# Substitutions in a minibinder against a YCII-related domain-containing protein

Target, a YCII-related domain-containing protein: MFILNLTYIKPIIEVEKYLDTHISFLEKYYKEEKFICSGRKNPRTGGIILCNAQNIDEVNTIIKEDPFYKEKVATYEITEFIPTKYDDNFKSFC

Starting minibinder: SLIELILEEKIENVENAKDEFMELLEKFENGEVSLEDAQDAFYEMVMYKQELTQFVEENGLEEDPEVAQFLEEMRFLIFEKYELLEDYQAQQ

The two are predicted to dock like this:
Amino acid sequence: MFILNLTYIKPIIEVEKYLDTHISFLEKYYKEEKFICSGRKNPRTGGIILCNAQNIDEVNTIIKEDPFYKEKVATYEITEFIPTKYDDNFKSFC
Amino acid sequence: SLIELILEEKIENVENAKDEFMELLEKFENGEVSLEDAQDAFYEMVMYKQELTQFVEENGLEEDPEVAQFLEEMRFLIFEKYELLEDYQAQQ
């Protein structure tokens, strides 16, 4: 399971420019059941995506489709972890 | 032309989806519908805007001043309302 940590590296005007296509990218991967949840970071330096891809190669393929990645609006930091303990309501994602 | 008729239809689809979203957003703010109802309408509006954007790019219509202005207005609206919906989500 992967944590995708996005950090904005361009001004808010660039985020505004690509946000709608970024939203469409998110919707695609929620529909494909690759994304579990996502949201803004606090403080608002970027966002987090919890991703259930099979491996790092699939994650890198997914990331390359994000307009924020393509246009260098944000950087991605990828952390893989193995869920070994979780709430029963989370079990269906494991 | 056929291209102009399709363009007008796709613009209308975006406008209708925007009107639906704005109505549901107001109803949510008045306690009449769920936040999820407003969010679902928002994502549908984004989908129609993306369909219009793709059609504009495929047919070389990016420099039409009326089209360019409409797409820019929708981009700003989507950004503004996305931020608002995220704030509402954080309050739940």
């Amino acid at each position: 399971m992967f944590i995708l940590n996005l950090t904005y590296i361009k001004p808010i005007i660039e985020v505004e420019k690509y946000l709608d296509t970024h939203i469409s990218f998110l919707e695609k991967y929620y529909k494909e059941e690759k994304f579990i949840c996502s949201g803004r970071k606090n403080p608002r330096t970027g966002g987090i995506i919890l991703c259930n891809a099979q491996n790092i190669d699939e994650v890198n393929t997914i990331i390359k489709e994000d307009p924020f990645y393509k246009e260098k609006v944000a950087t991605y930091e990828i952390t893989e972890f193995i869920p070994t303990k979780y709430d029963d309501n989370f079990k269906s994602f494991c | 032309s056929l291209i102009e008729l399709i363009l007008e239809e796709k613009i209308e689809n975006v406008e209708n989806a925007k009107d639906e979203f704005m109505e549901l957003l107001e109803k949510f703010e008045n306690g009449e519908v769920s936040l999820e109802d407003a969010q679902d309408a928002f994502y549908e509006m984004v989908m129609y805007k993306q369909e219009l954007t793709q059609f504009v790019e495929e047919n070389g219509l990016e420099e039409d001043p009326e089209v360019a202005q409409f797409l820019e207005e929708m981009r700003f609206l989507i950004f503004e309302k996305y931020e608002l919906l995220e704030d509402y989500q954080a309050q739940q």

All structures and outcomes here are computed, and none has been tested experimentally.

## Step 1: F76N/Y82E/E86Y

F76N/Y82E/E86Y is predicted to weaken binding, so the starting design remains the template. On binder helix 3, F76 originally touches target E16, Y82 covers target L19 and I23, and E86 lies against target R40. The variant has no reliable pose. Placing a carboxylate over hydrophobic side chains is a plausible cost, though the substitutions cannot be separated.

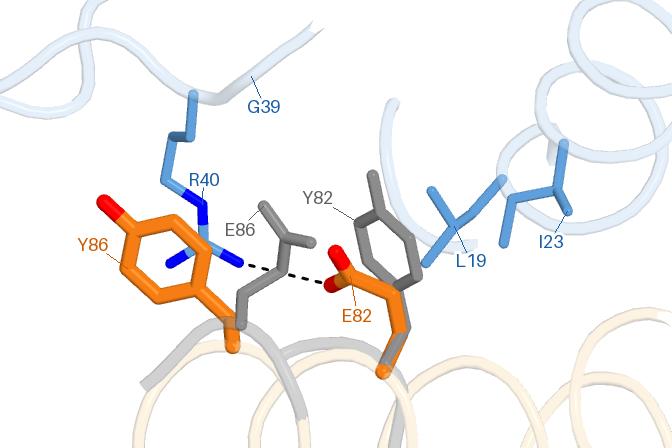
Y82E and E86Y beside target L19, I23 and R40, with old side chains gray, new ones orange and target residues blue. In every panel, a dashed line is a polar contact in that particular model; the discussion ignores those that don't recur across predictions.

## Step 2: V46A/F76N

The calculation disfavors V46A/F76N. In the template, V46 on helix 2 rests against target I23, while F76 meets target E16. Both replacements remove nonpolar surface, which may explain the loss, but the variant's placement is too uncertain to assign new contacts.

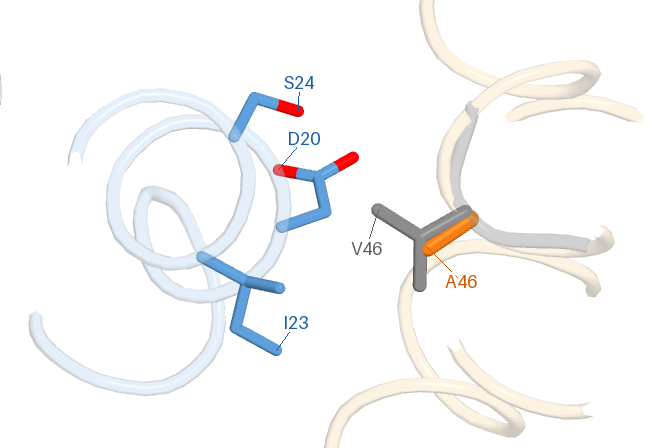
V46A, overlaid on the template's pose, near target D20, I23 and S24.

## Step 3: L5E/S34E/Q50N

L5E/S34E/Q50N gives a predicted gain and becomes the template. On helix 2, Q50 touched target T21; the shorter N50 lies against target D20 and hydrogen-bonds to its backbone and to target S24. Binder V46 also gains contact with D20. Position 5 in helix 1 and loop position 34 make no lasting target contact, so Q50N is the likeliest contributor, although it is not tested alone.

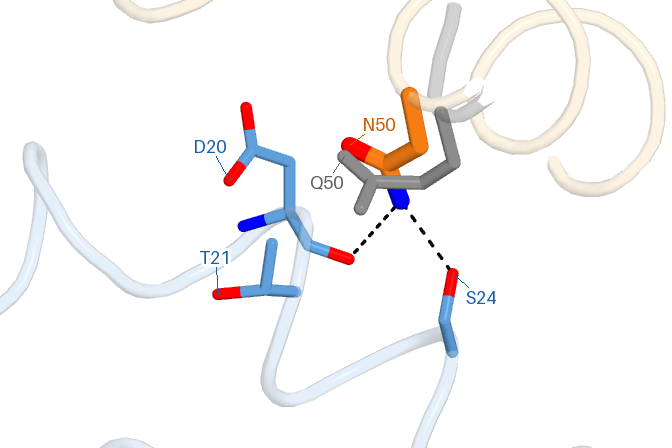
Q50N beside target D20, T21 and S24.

## Step 4: V46S/I78Y/F79V

V46S/I78Y/F79V brings a large predicted loss. Template V46 contacts target D20 and I23, while on helix 3, I78 meets target D20 and F79 spans target I12, E16 and L19. No dependable pose emerges afterward. Serine adds polarity, tyrosine may crowd its site, and valine probably cannot cover the surface that the phenyl ring does.

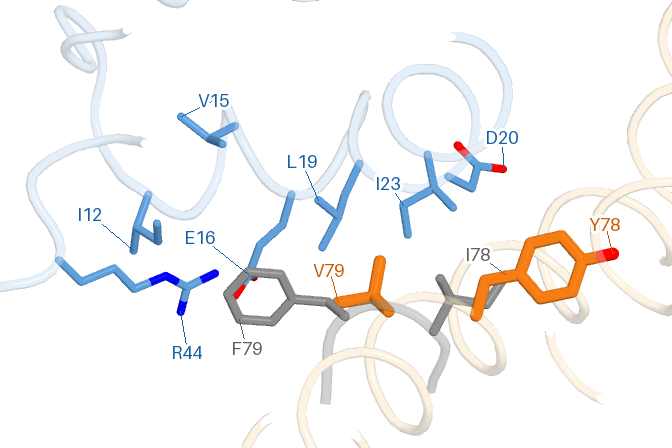
F79V and I78Y among target I12, E16, L19 and D20.

## Step 5: Y43N/N50R

With Y43N/N50R, the modelled interaction gets much weaker. Helix 2 gives up the Y43 ring that lies across target I23 and E27, along with the N50 amide that bonds to target D20 and S24. The new contacts are unresolved, but asparagine may be too small at 43, or arginine too long at 50.

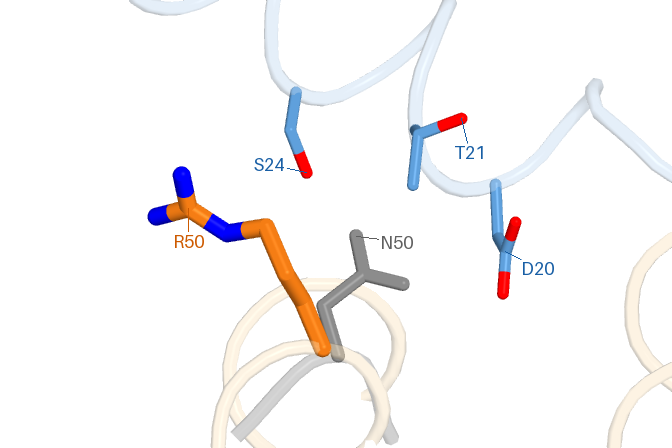
N50R beside target D20, T21 and S24.

## Step 6: N50I/E83Q

Predicted binding is improved by N50I/E83Q, and both substitutions are kept. I50 trades the asparagine's hydrogen bonds for close contact with target D20 and T21. On helix 3, Q83 only grazes target R40 and R44, with which E83 formed salt bridges.

Elsewhere, binder E86 gains a salt bridge to R40, binder M47 and F76 reach target S24 and E16, respectively, and binder K49 loses its packing against D20. The new packing and the shifted ion pairing may together outweigh what is lost.

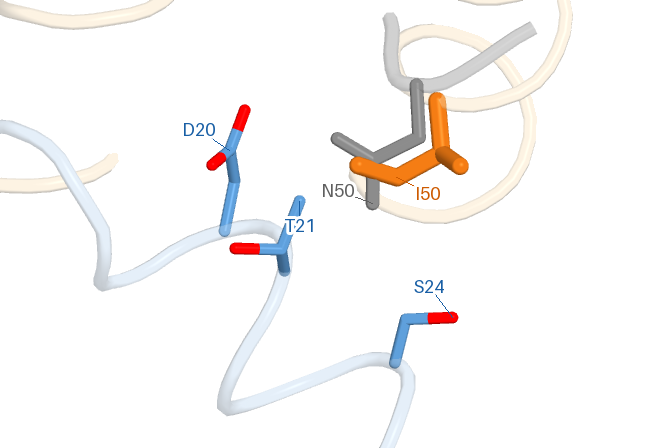
N50I beside target D20, T21 and S24.

## Step 7: F79V/Y82F/E86K

F79V/Y82F/E86K is strongly disfavored by the calculation. The binder loses its ring over target I12, E16 and L19, the hydroxyl of Y82, and the acid paired with target R40. The complex cannot be placed with confidence, so lost coverage at 79 and repulsion between binder K86 and R40 remain inferences.

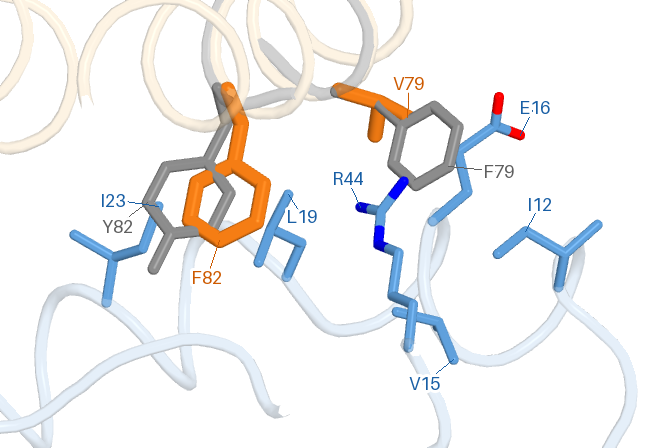
Y82F and F79V, overlaid on the template's pose, near target I12, E16, L19 and I23.

## Step 8: F79I/Y82L

F79I/Y82L reduces predicted binding. I79 keeps target E16 but no longer reaches target I12 or L19, and L82 keeps L19 but loses target I23. Binder F76 also parts from E16. Hydrophobicity alone appears insufficient here, since the smaller aliphatic pair covers less of the target than the rings do.

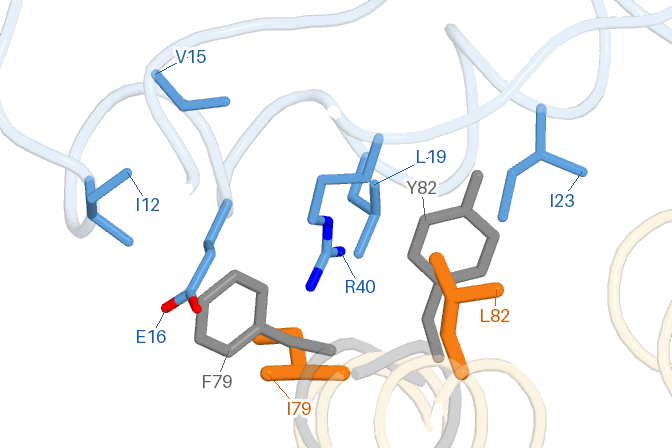
F79I and Y82L among target I12, E16, L19 and I23.

## Step 9: I50Q/F79N

A large predicted loss follows I50Q/F79N. Polar amides replace the isoleucine against target D20 and T21 and the ring against target I12, E16 and L19, leaving no trustworthy pose. Because the starting design accommodates Q50, suspicion falls more on N79, which is poorly suited to a nonpolar patch.

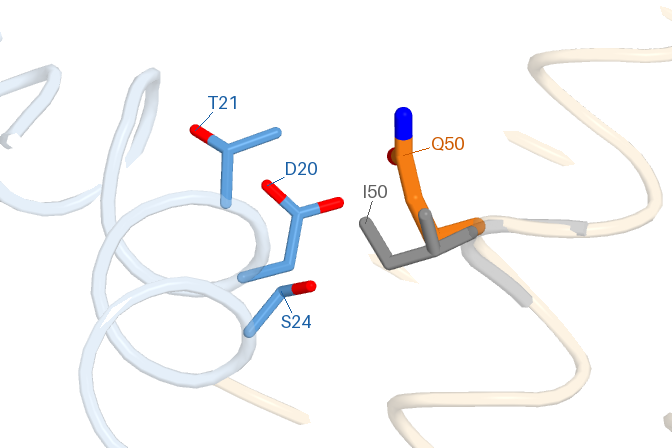
I50Q, overlaid on the template's pose, near target D20, T21 and S24.

## Step 10: M47E/Q69E

M47E/Q69E is predicted to strengthen binding and is carried forward. On helix 2, M47 leaned on target S24 and E27, whereas E47 hydrogen-bonds to S24. A carboxylate is a good acceptor for a serine hydroxyl, which may account for the gain. Position 69 on helix 3 has no persistent target contact before or after, but its contribution cannot be excluded.

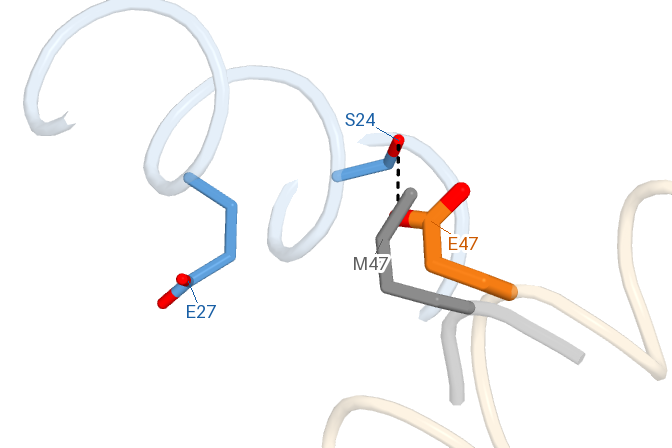
M47E beside target S24 and E27.

## Step 11: N13D/V46I

The modelled interaction gets stronger with N13D/V46I, which becomes the template. I46 touches target D20 and I23 just as valine did, position 13 on helix 1 has no stable target contact either way, and binder F76 loses target E16. These contacts do not explain the gain, though isoleucine's extra carbon might fill the space more snugly.

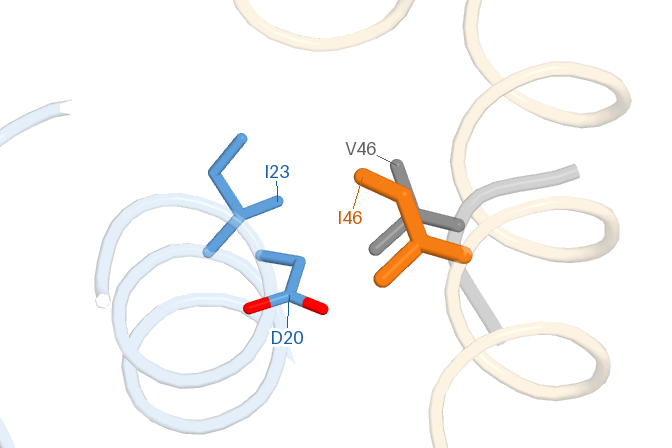
V46I beside target D20 and I23.

## Step 12: Y43I/I50N

Y43I/I50N is predicted to weaken binding sharply. I43 retains target E27 but loses target I23. N50 gives up target T21 and recovers its hydrogen bonds to target S24 and the D20 backbone. Since asparagine made those same bonds in the favored step 3, uncovering I23 may be the larger cost, although losing I50 could also matter.

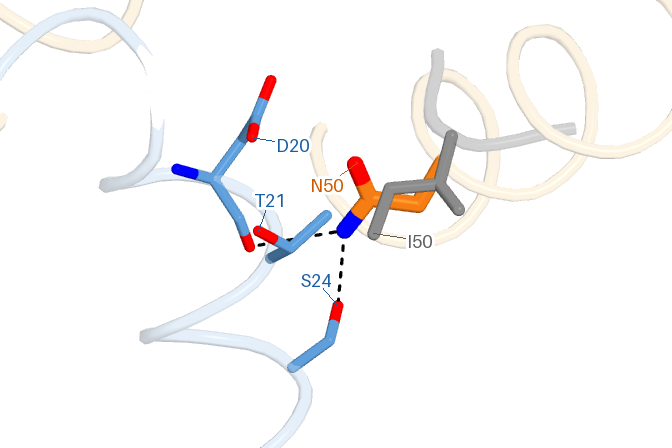
I50N beside target D20, T21 and S24.

## Step 13: I50N/R75E/I78Y

The calculation heavily disfavors I50N/R75E/I78Y. In the template, I50 and I78 both touch target D20, and R75 on helix 3 lies against target E16. The variant's pose is uncertain. Glutamate at 75 could repel this acidic stretch, and tyrosine may be too bulky at 78, as suspected in step 4.

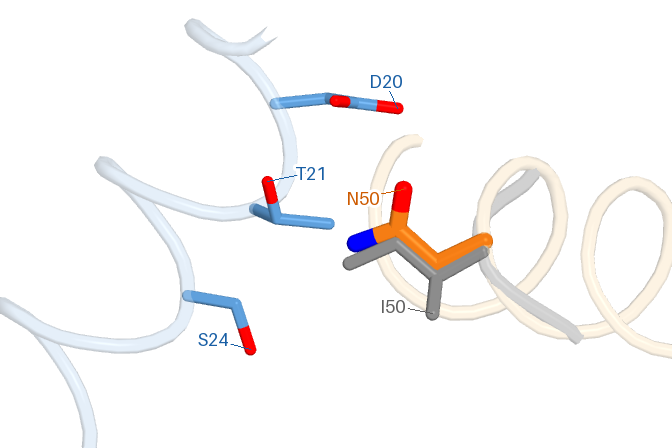
I50N, overlaid on the template's pose, near target D20, T21 and S24.

## Step 14: Y43R/I50S/Y82V

Predicted binding is greatly reduced by Y43R/I50S/Y82V. Both binder tyrosines that meet target I23 are removed, and a small polar serine replaces the isoleucine at target D20 and T21. No convincing arrangement is found, plausibly because nonpolar coverage shrinks on both helices at once.

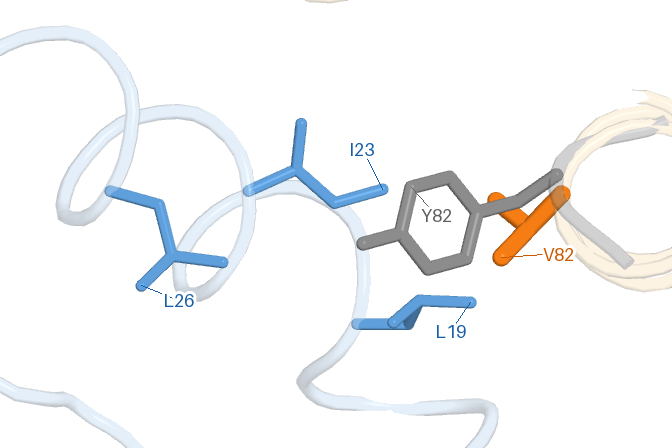
Y82V, overlaid on the template's pose, near target L19, I23 and L26.

## Step 15: I46K/E47Q

I46K/E47Q produces a large predicted loss. Template I46 sits against target D20 and I23, and E47 bonds to target S24; the variant's contacts cannot be read reliably. Glutamine can still form hydrogen bonds, so burying a lysine beside I23 seems the likelier problem, even with acidic D20 nearby.

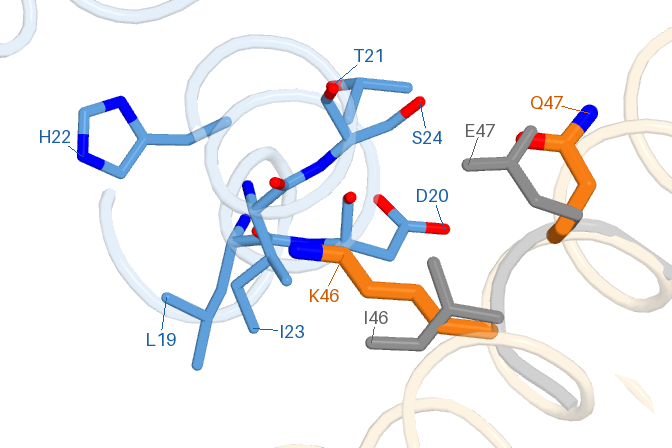
I46K and E47Q, overlaid on the template's pose, near target D20, I23 and S24.

## Step 16: Y82E/E86V

Y82E/E86V makes the modelled interaction far weaker. A charge replaces the ring over target L19 and I23, while valine cannot maintain the salt bridge to target R40. The variant settles into no clear pose, and either mismatch could be responsible.

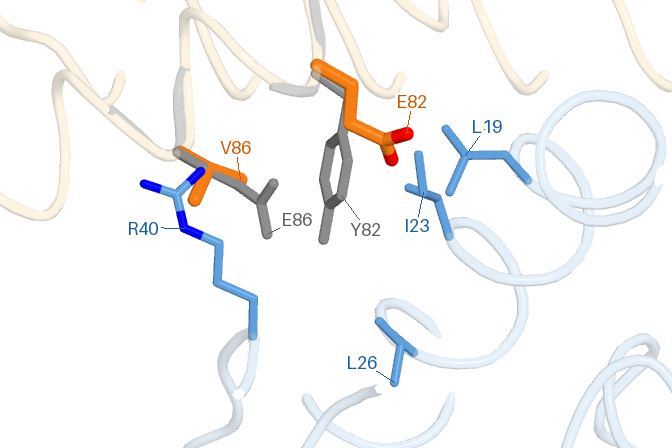
Y82E and E86V, overlaid on the template's pose, near target L19, I23 and R40.

## The resulting design

The best design is the template from step 11, a large predicted gain over the start. It carries L5E/N13D/S34E/V46I/M47E/Q50I/Q69E/E83Q, and its interface is modelled with confidence.

Final sequence: SLIEEILEEKIEDVENAKDEFMELLEKFENGEVELEDAQDAFYEMIEYKIELTQFVEENGLEEDPEVAEFLEEMRFLIFEKYQLLEDYQAQQ

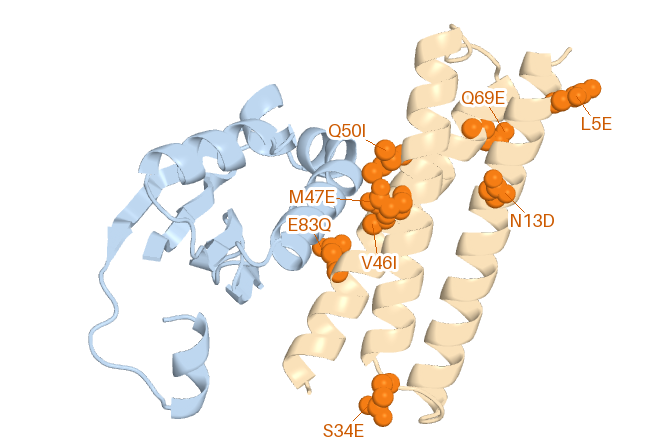
The final complex, with the target pale blue, the binder pale orange and side chains that differ from the start as orange spheres.

## What this target wants from a binder

The predictions favor aromatic side chains from binder helices 2 and 3 over the target's helical nonpolar patch: Y43 on target I23, F79 on target I12 and L19, and Y82 on target L19 and I23. They also favor isoleucines at binder positions 46, 50 and 78, gathered around target D20.

Complementary polar groups complete the favored interface. Binder E47 hydrogen-bonds to target S24, binder K49 pairs with target D20, and binder R75 lies against target E16. Binder E86 and D87 form salt bridges with target R40, and D87 also reaches target R44. An acid at binder position 83 appears dispensable.

The calculation disfavors variants that replace the rings at 43, 79 or 82 with aliphatic or polar residues, make 46 small or charged, put tyrosine at 78, reverse the charge at 75, or remove the acid at 86. Every step combines substitutions, so these preferences for individual positions are inferred from the overall pattern.